# Redesigning a nanobody against a response regulator receiver protein

The target is a response regulator receiver protein from Nitrososphaerota, possibly just one domain of it.

Target sequence: MTSVIVADDEHDVVDTLSFLLEQNGINVIGKAYDGEEASELFFLHKPDVILLDLNMPNYDGHYAIEKIKQKDPNAKIIAISAYLDKHFQANQVSAVFSKPYEIAEIVEEIKKIAN

Starting nanobody, numbered sequentially rather than by an antibody scheme: DVQLVESGGGLVQAGGSLRLSCAASGFTFSSEAMYWGRQAPGKGREWVSGINADGDYAAYASSVKGRFTISRDNAKNTLYLQMNNLKPEDTALYYCVKVKKYFSLDEIDNDEYYYWGQGTQVTVSS

Predicted structure:
């Protein structure tokens, strides 16, 4: 069963996304609320995929991507953004989704990149 | 049943050192990330340090980084915390912690997510 960590600064968003992922056969193993916690969880728990909100206060999703890729260039990261950022370097991550998103599309992408 | 039994606490002068141990049973210890948590008098529980299953990655709360070292011996099912340069604010009941469902630093005190051990008292006098 594919394991994931969900990272977003809003507890309700994390809980809702985690519930929906679990209903779709994804094993949520960790929940993080900033980019520093997200990067630590990634290395402590070694998930198959990490879902990162880019817009978190203090230690944002860009911070987490940099920390993770520096140690594990092959890490499988799905970035989530409330705003389209035309200058975001999508090649740093496995996929990008805009809020609001469709859960079925995220689930498909997780299963695709975990294979 | 999951059991976590801490030992090695005591009274120590500021600047001193202690080494805590946690004997673990009731689960496959070598397959699990493990943590130390603490609870100071009149305060809530907080995480202190974590180590992955293989023991090759460790994380620390900012208040203890550089002074504390987490380690594990998977052959002995034992978790350790080496505490150096102890400060009075380190005075707390120290617990071995295992994830039950989710790891989340903000919710380390959630008994639905974590098993906490019995605790061992560390008292640092000034």
């Amino acid at each position: 069963m594919t394991s994931v960590i969900v990272a977003d600064d809003e507890h309700d968003v994390v809980d809702t996304l985690s519930f929906l992922l679990e209903q779709n056969g994804i094993n949520v193993i960790g929940k993080a609320y900033d980019g520093e916690e997200a990067s630590e969880l990634f290395f402590l728990h070694k998930p198959d995929v990490i879902l990162l909100d880019l817009n978190m206060p203090n230690y944002d999703g860009h911070y987490a991507i940099e920390k993770i890729k520096q140690k594990d260039p092959n890490a499988k990261i799905i970035a989530i953004s409330a705003y389209l950022d035309k200058h975001f370097q999508a090649n740093q991550v496995s996929a990008v989704f805009s809020k609001p998103y469709e859960i079925a599309e995220i689930v498909e992408e997780i299963k695709k990149i975990a294979n | 049943d999951v059991q976590l039994v801490e030992s090695g606490g005591g009274l120590v002068q500021a600047g001193g050192s202690l080494r805590l141990s946690c004997a673990a049973s009731g689960f496959t210890f070598s397959s699990e990330a493990m943590y130390w948590g603490r609870q100071a008098p009149g305060k809530g529980r907080e995480w202190v340090s974590g180590i992955n299953a293989d023991g090759d990655y460790a994380a620390y709360a900012s208040s203890v980084k550089g002074r504390f070292t987490i380690s594990r011996d998977n052959a002995k099912n034992t978790l350790y915390l080496q505490m150096n340069n102890l400060k009075p604010e380190d005075t707390a009941l120290y617990y071995c912690v295992k994830v039950k469902k989710y790891f989340s630093l903000d919710e380390i005190d959630n008994d639905e997510y974590y098993y906490w051990g019995q605790g061992t008292q560390v008292t640092v006098s000034s």

All structures and outcomes here are computed predictions, and no binding was measured.

## CDR3 along the target's helix and strand

The first design makes three CDR3 mutations, L105→Y, D106→R and E107→D, and predicted affinity is higher. Originally, D106 puts a negative charge beside target E37. Arginine replaces that likely repulsion with salt bridges to target D34 and E37. Tyrosine at 105 gives up leucine's backbone hydrogen bond to E37 but reaches further along the target helix, resting on E37, E40 and L41 and hydrogen bonding to E40. The shorter D107 loses the hydrogen bond to target Y33. The charge reversal is a plausible source of the gain, though no mutation is tested alone. This design becomes the template.

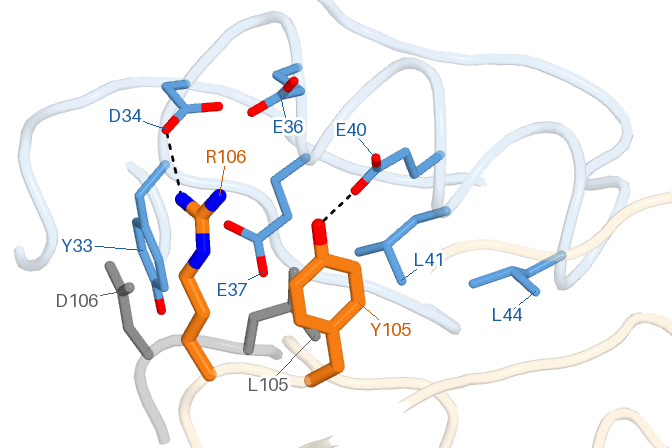
L105→Y and D106→R near target D34, E37, E40 and L41, with old side chains in gray, new ones in orange and target residues in blue. Dashes in these pictures mark polar contacts in a single prediction; only those that persist from model to model count as bonds in the text.

With F103→L and D107→G, the modelled interface deteriorates sharply. Residue 103 pairs its backbone with the edge of a target strand. Leucine shifts that pairing from I29 to K31, and its side chain meets target L41 and H45. D107 only grazes target Y33, so glycine removes little contact. The loop may miss the aromatic ring or become too flexible, but the contacts don't explain so large a drop.

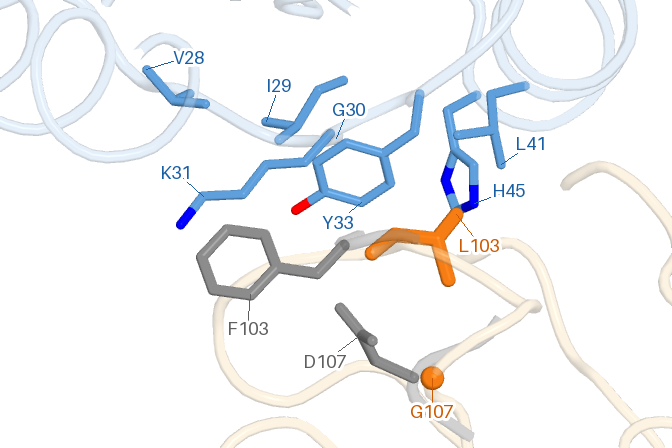
F103→L and D107→G with target I29, K31, Y33, L41 and H45.

Y105→P with D109→N leaves predicted affinity about the same. Proline keeps only the contact with target E37, while residue 109 stays off the target in either form. Elsewhere, binder Y35 gains contact with target L44, F103 meets target L41, and N52 hydrogen bonds to the backbone of target F43. These gains, or a stiffer loop, may offset the missing tyrosine. The template is unchanged.

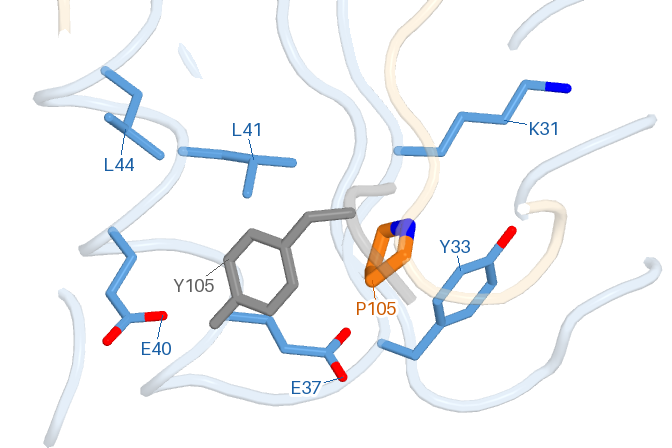
Y105→P beside target E37, E40 and L41.

The pairing of V99→T and Y105→N is disfavored by the calculation. Neither residue at 99 holds a lasting contact with the target. Asparagine at 105 still hydrogen bonds to target E40 but no longer lies against E40 and L41, and binder F103 loses its backbone bond to target I29. Reduced coverage of the helix may contribute, although the proline design tolerates a similar loss.

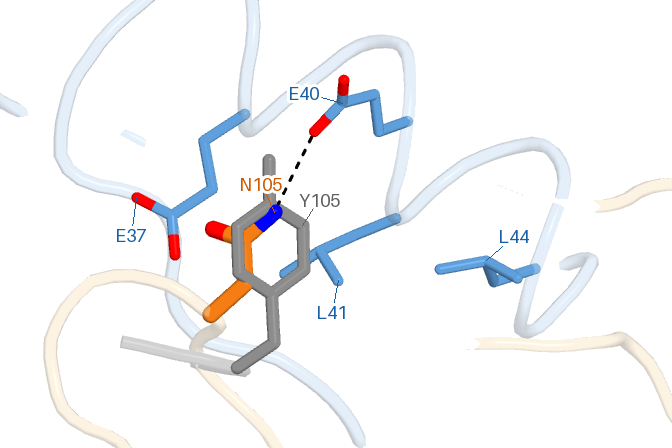
Y105→N with target E37, E40 and L41.

## The helical face and its charged borders

Combining Y57→K and A59→Q in CDR2 with R106→G is predicted to diminish binding greatly. The model cannot place this variant reliably, so only the template's contacts offer clues. There, Y57 spreads over target E40, F43, L44 and K71, A59 touches E40, and R106 bridges D34 and E37. Removing both an aromatic surface and the salt bridges probably undermines separate parts of the site at once.

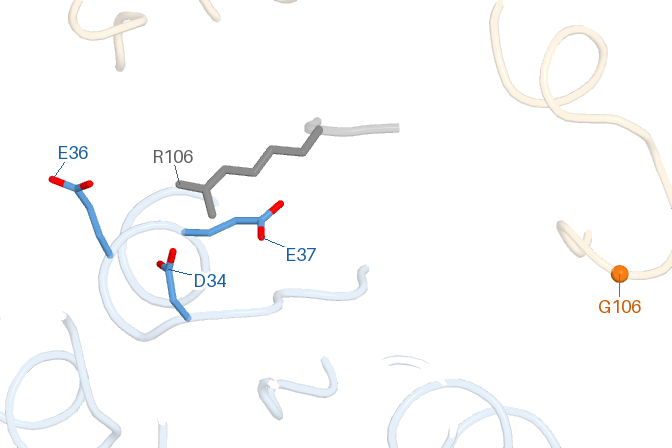
R106→G near target D34 and E37, with the variant laid onto the template's pose.

For D54→R, Y57→K and Y102→R, predicted affinity is far lower, again without a dependable binding mode. In the template, D54 forms a salt bridge with target K46, and Y102 brushes target I29 and K31. The mutations would bring positive charges toward target K46, K71 and K31, so repulsion is a reasonable suspect. Y57→K appears here and in the previous design, but never alone.

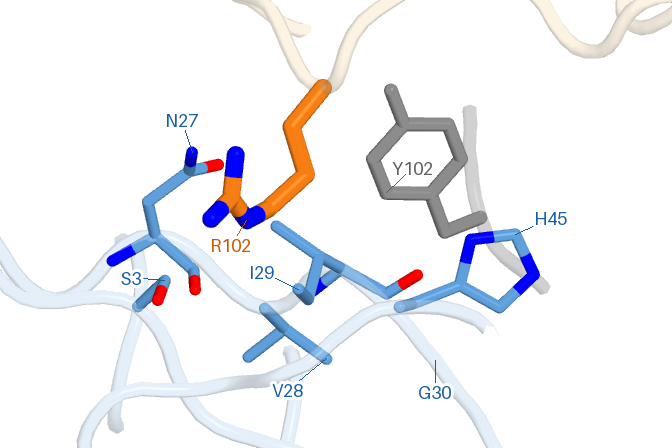
Y102→R near target V28, I29 and G30, with the variant laid onto the template's pose.

A single CDR1 mutation, A33→L, is strongly disfavored by the calculation. The binder's alanine sits just at the edge of contact with target L44 and H45, and with leucine there the model finds no convincing complex. The likely reading is that this gap has room for a methyl group but not a larger branched side chain.

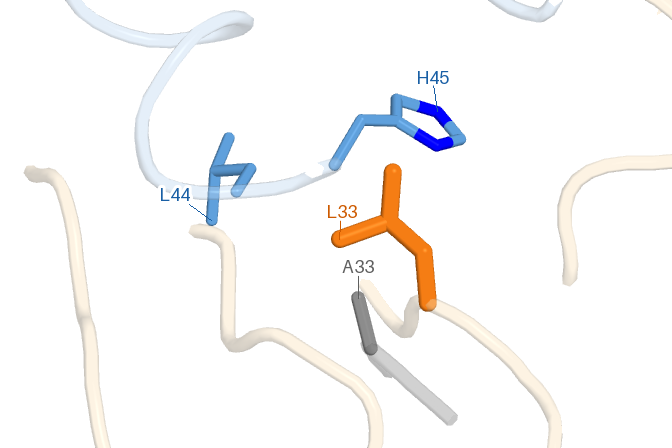
Binder A33→L facing target L44 and H45.

The design with Y105→M and R106→K is predicted to bind more weakly. Methionine still lies along target E37 and E40 but loses the L41 contact and the hydrogen bond to E40. Lysine keeps the positive charge, yet rests on target Y33 and forms neither of arginine's salt bridges. Arginine's broad guanidinium group may simply be better shaped to reach these carboxylates.

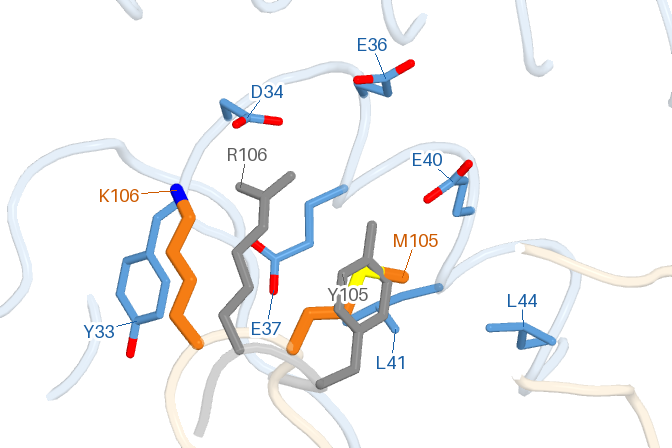
Y105→M and R106→K among target Y33, D34, E37, E40 and L41.

## CDR2 and the base of CDR3

Y57→W together with K101→G is predicted to boost binding. Tryptophan keeps the contacts with target F43, L44 and K71 while letting go of E40. K101 only skims target I29, and glycine makes no lasting contact. Meanwhile, binder Y35 settles against target L44 and F103 against target L41. Better hydrophobic seating could explain the gain, whether it comes from the larger ring or a freer CDR3 backbone. Both mutations enter the template.

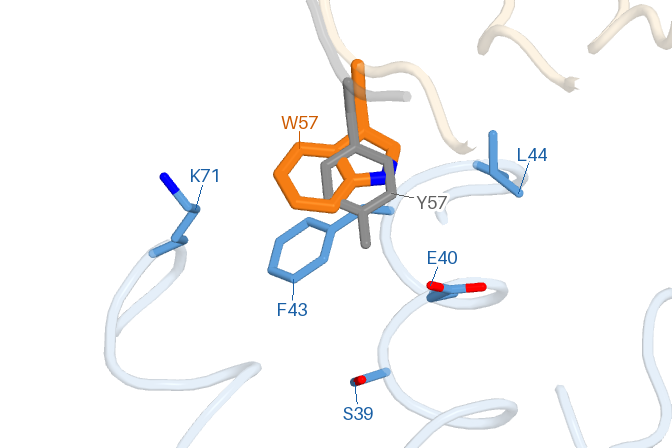
Y57→W against target F43, L44 and K71.

When V99→P is introduced alone, predicted affinity is much lower. Valine makes only slight contact with target H45, yet the proline variant has no reliable placement. Proline removes a backbone NH and restricts the chain at the start of CDR3, so it probably distorts the loop that carries much of the interface.

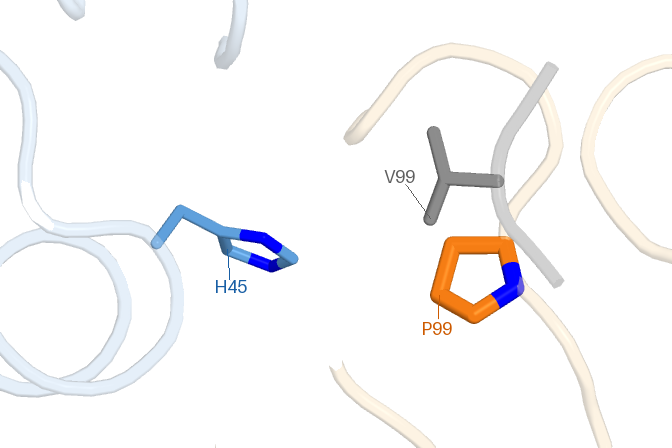
V99→P near target H45.

Next come N52→L and R106→H, and the modelled interface deteriorates severely, leaving no trustworthy complex to inspect. In the template, N52 touches target L44 and hydrogen bonds to the backbone of F43, a bond leucine's side chain cannot make. Histidine is shorter than arginine and mostly neutral, making it a poor prospect for salt bridges with target D34 and E37. Either loss could matter.

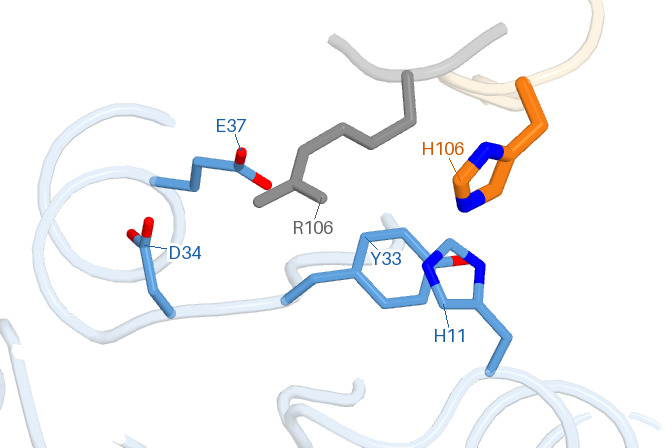
R106→H near target Y33, D34 and E37, with the variant laid onto the template's pose.

With A59→R as the only mutation, the design is predicted to bind more tightly. Alanine just rests against target L44, whereas arginine lies along target E40 and forms a salt bridge with it. Binder W57 and Y105 also make contact with E40 now. The gain belongs to this mutation, most likely because it supplies a charged partner for the glutamate. R59 joins the template.

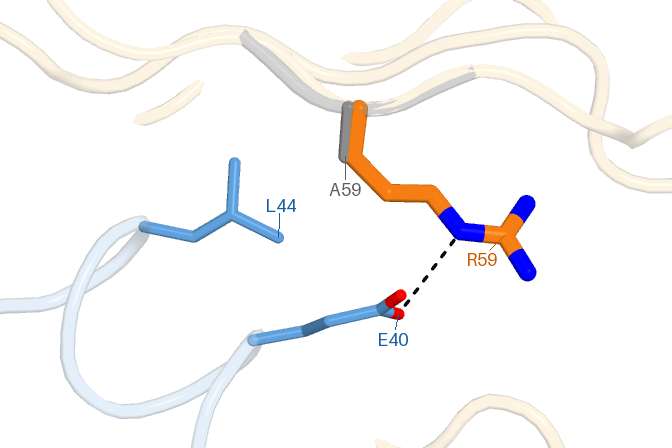
A59→R beside target E40 and L44.

## Around E40 and the strand edge

Making R59→N and Y105→W is predicted to diminish binding. Asparagine hardly reaches target E40, and the salt bridge disappears. Tryptophan at 105 covers target E37, L41 and L44 but lacks tyrosine's hydrogen bond to E40. Binder W57 picks up a hydrogen bond to that glutamate, apparently not enough to compensate.

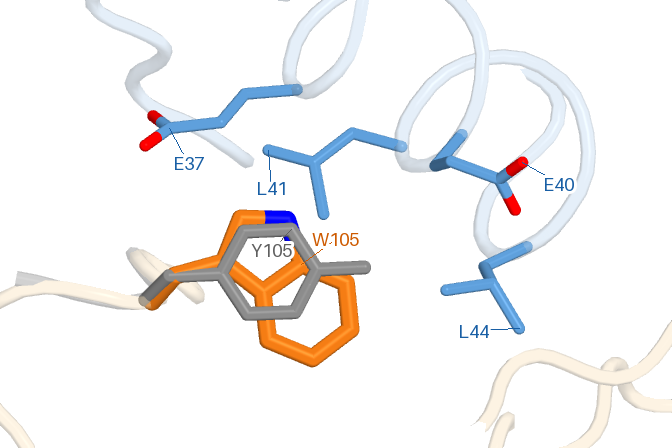
Y105→W with target E37, E40, L41 and L44.

The combination of W57→Y and Y102→Q is favored by the calculation. Tyrosine at 57 touches the same target residues as tryptophan, namely E40, F43 and L44, suggesting that either ring serves. Glutamine at 102 keeps the contacts with target I29 and K31 and adds a hydrogen bond to K31. That bond may help, though the mutations are not separated and binder R106 loses its salt bridge to target D34. This becomes the template.

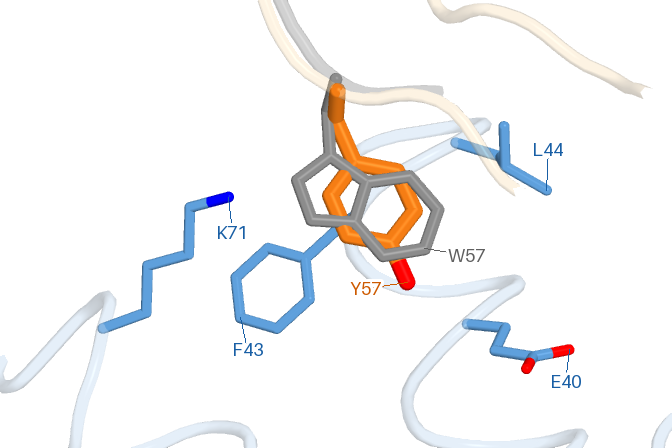
W57→Y over target E40, F43 and L44.

With Q102→Y, F103→T and S104→K, predicted affinity is far lower. Tyrosine retains the contacts at 102, including the K31 hydrogen bond, so that bond is not unique to glutamine. Threonine keeps the backbone pairing with target I29 and K31 and still touches L41 and H45, though with much less hydrophobic surface than phenylalanine. Lysine at 104 draws away from target K31, which serine lay against, perhaps through charge repulsion. Binder R106 also switches its salt bridge from target E37 to E40. Poorer burial and a shifted loop are plausible causes, and the mutations are not kept.

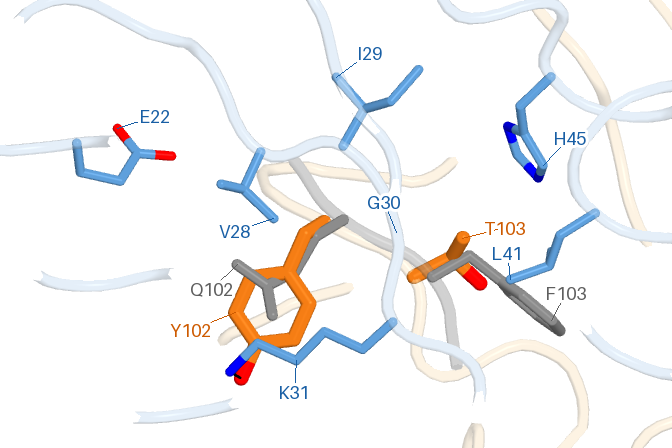
F103→T and Q102→Y near target I29, K31, L41 and H45.

## What this target wants from a binder

The best design overall is the template produced by W57→Y and Y102→Q. Relative to the start it carries A59→R, K101→G, Y102→Q, L105→Y, D106→R and E107→D. Its predicted affinity is much higher, and its interface is modelled with confidence.

Final sequence: DVQLVESGGGLVQAGGSLRLSCAASGFTFSSEAMYWGRQAPGKGREWVSGINADGDYARYASSVKGRFTISRDNAKNTLYLQMNNLKPEDTALYYCVKVKGQFSYRDIDNDEYYYWGQGTQVTVSS

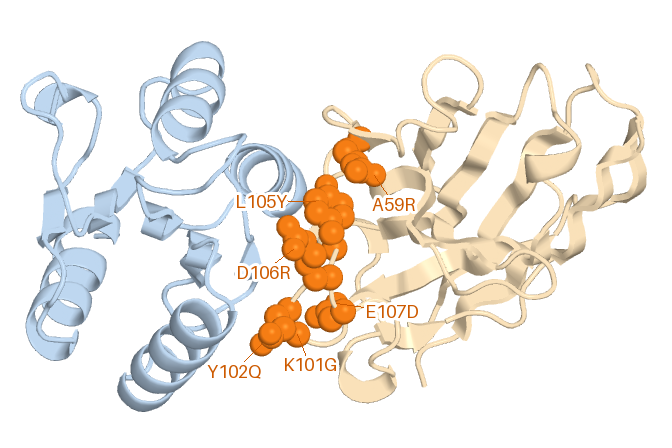
The final complex, with the target in pale blue, the binder in pale orange and side chains that differ from the start as orange spheres.

The predictions favor matching the target's charges locally: arginine at binder 59 for target E40, arginine at 106 for target E37, and the original aspartate at 54 for target K46. Over the helix surface formed by target L41, F43, L44 and H45, they favor aromatic side chains, with tyrosine or tryptophan at 57, phenylalanine at 103 and the untested Y35 left in place. Tyrosine suits 105 by combining surface contact with a hydrogen bond to E40, although a proline-containing design does about as well. The best design also holds the target's strand edge through Q102 and the backbone of F103, and the backbone of target F43 through N52.

The clearest things to avoid, each disfavored on its own, are the bulkier leucine at binder 33 and proline at 99. Evidence from combined mutations also argues against shrinking F103, replacing either interface arginine, or placing positive charges near the target's lysines.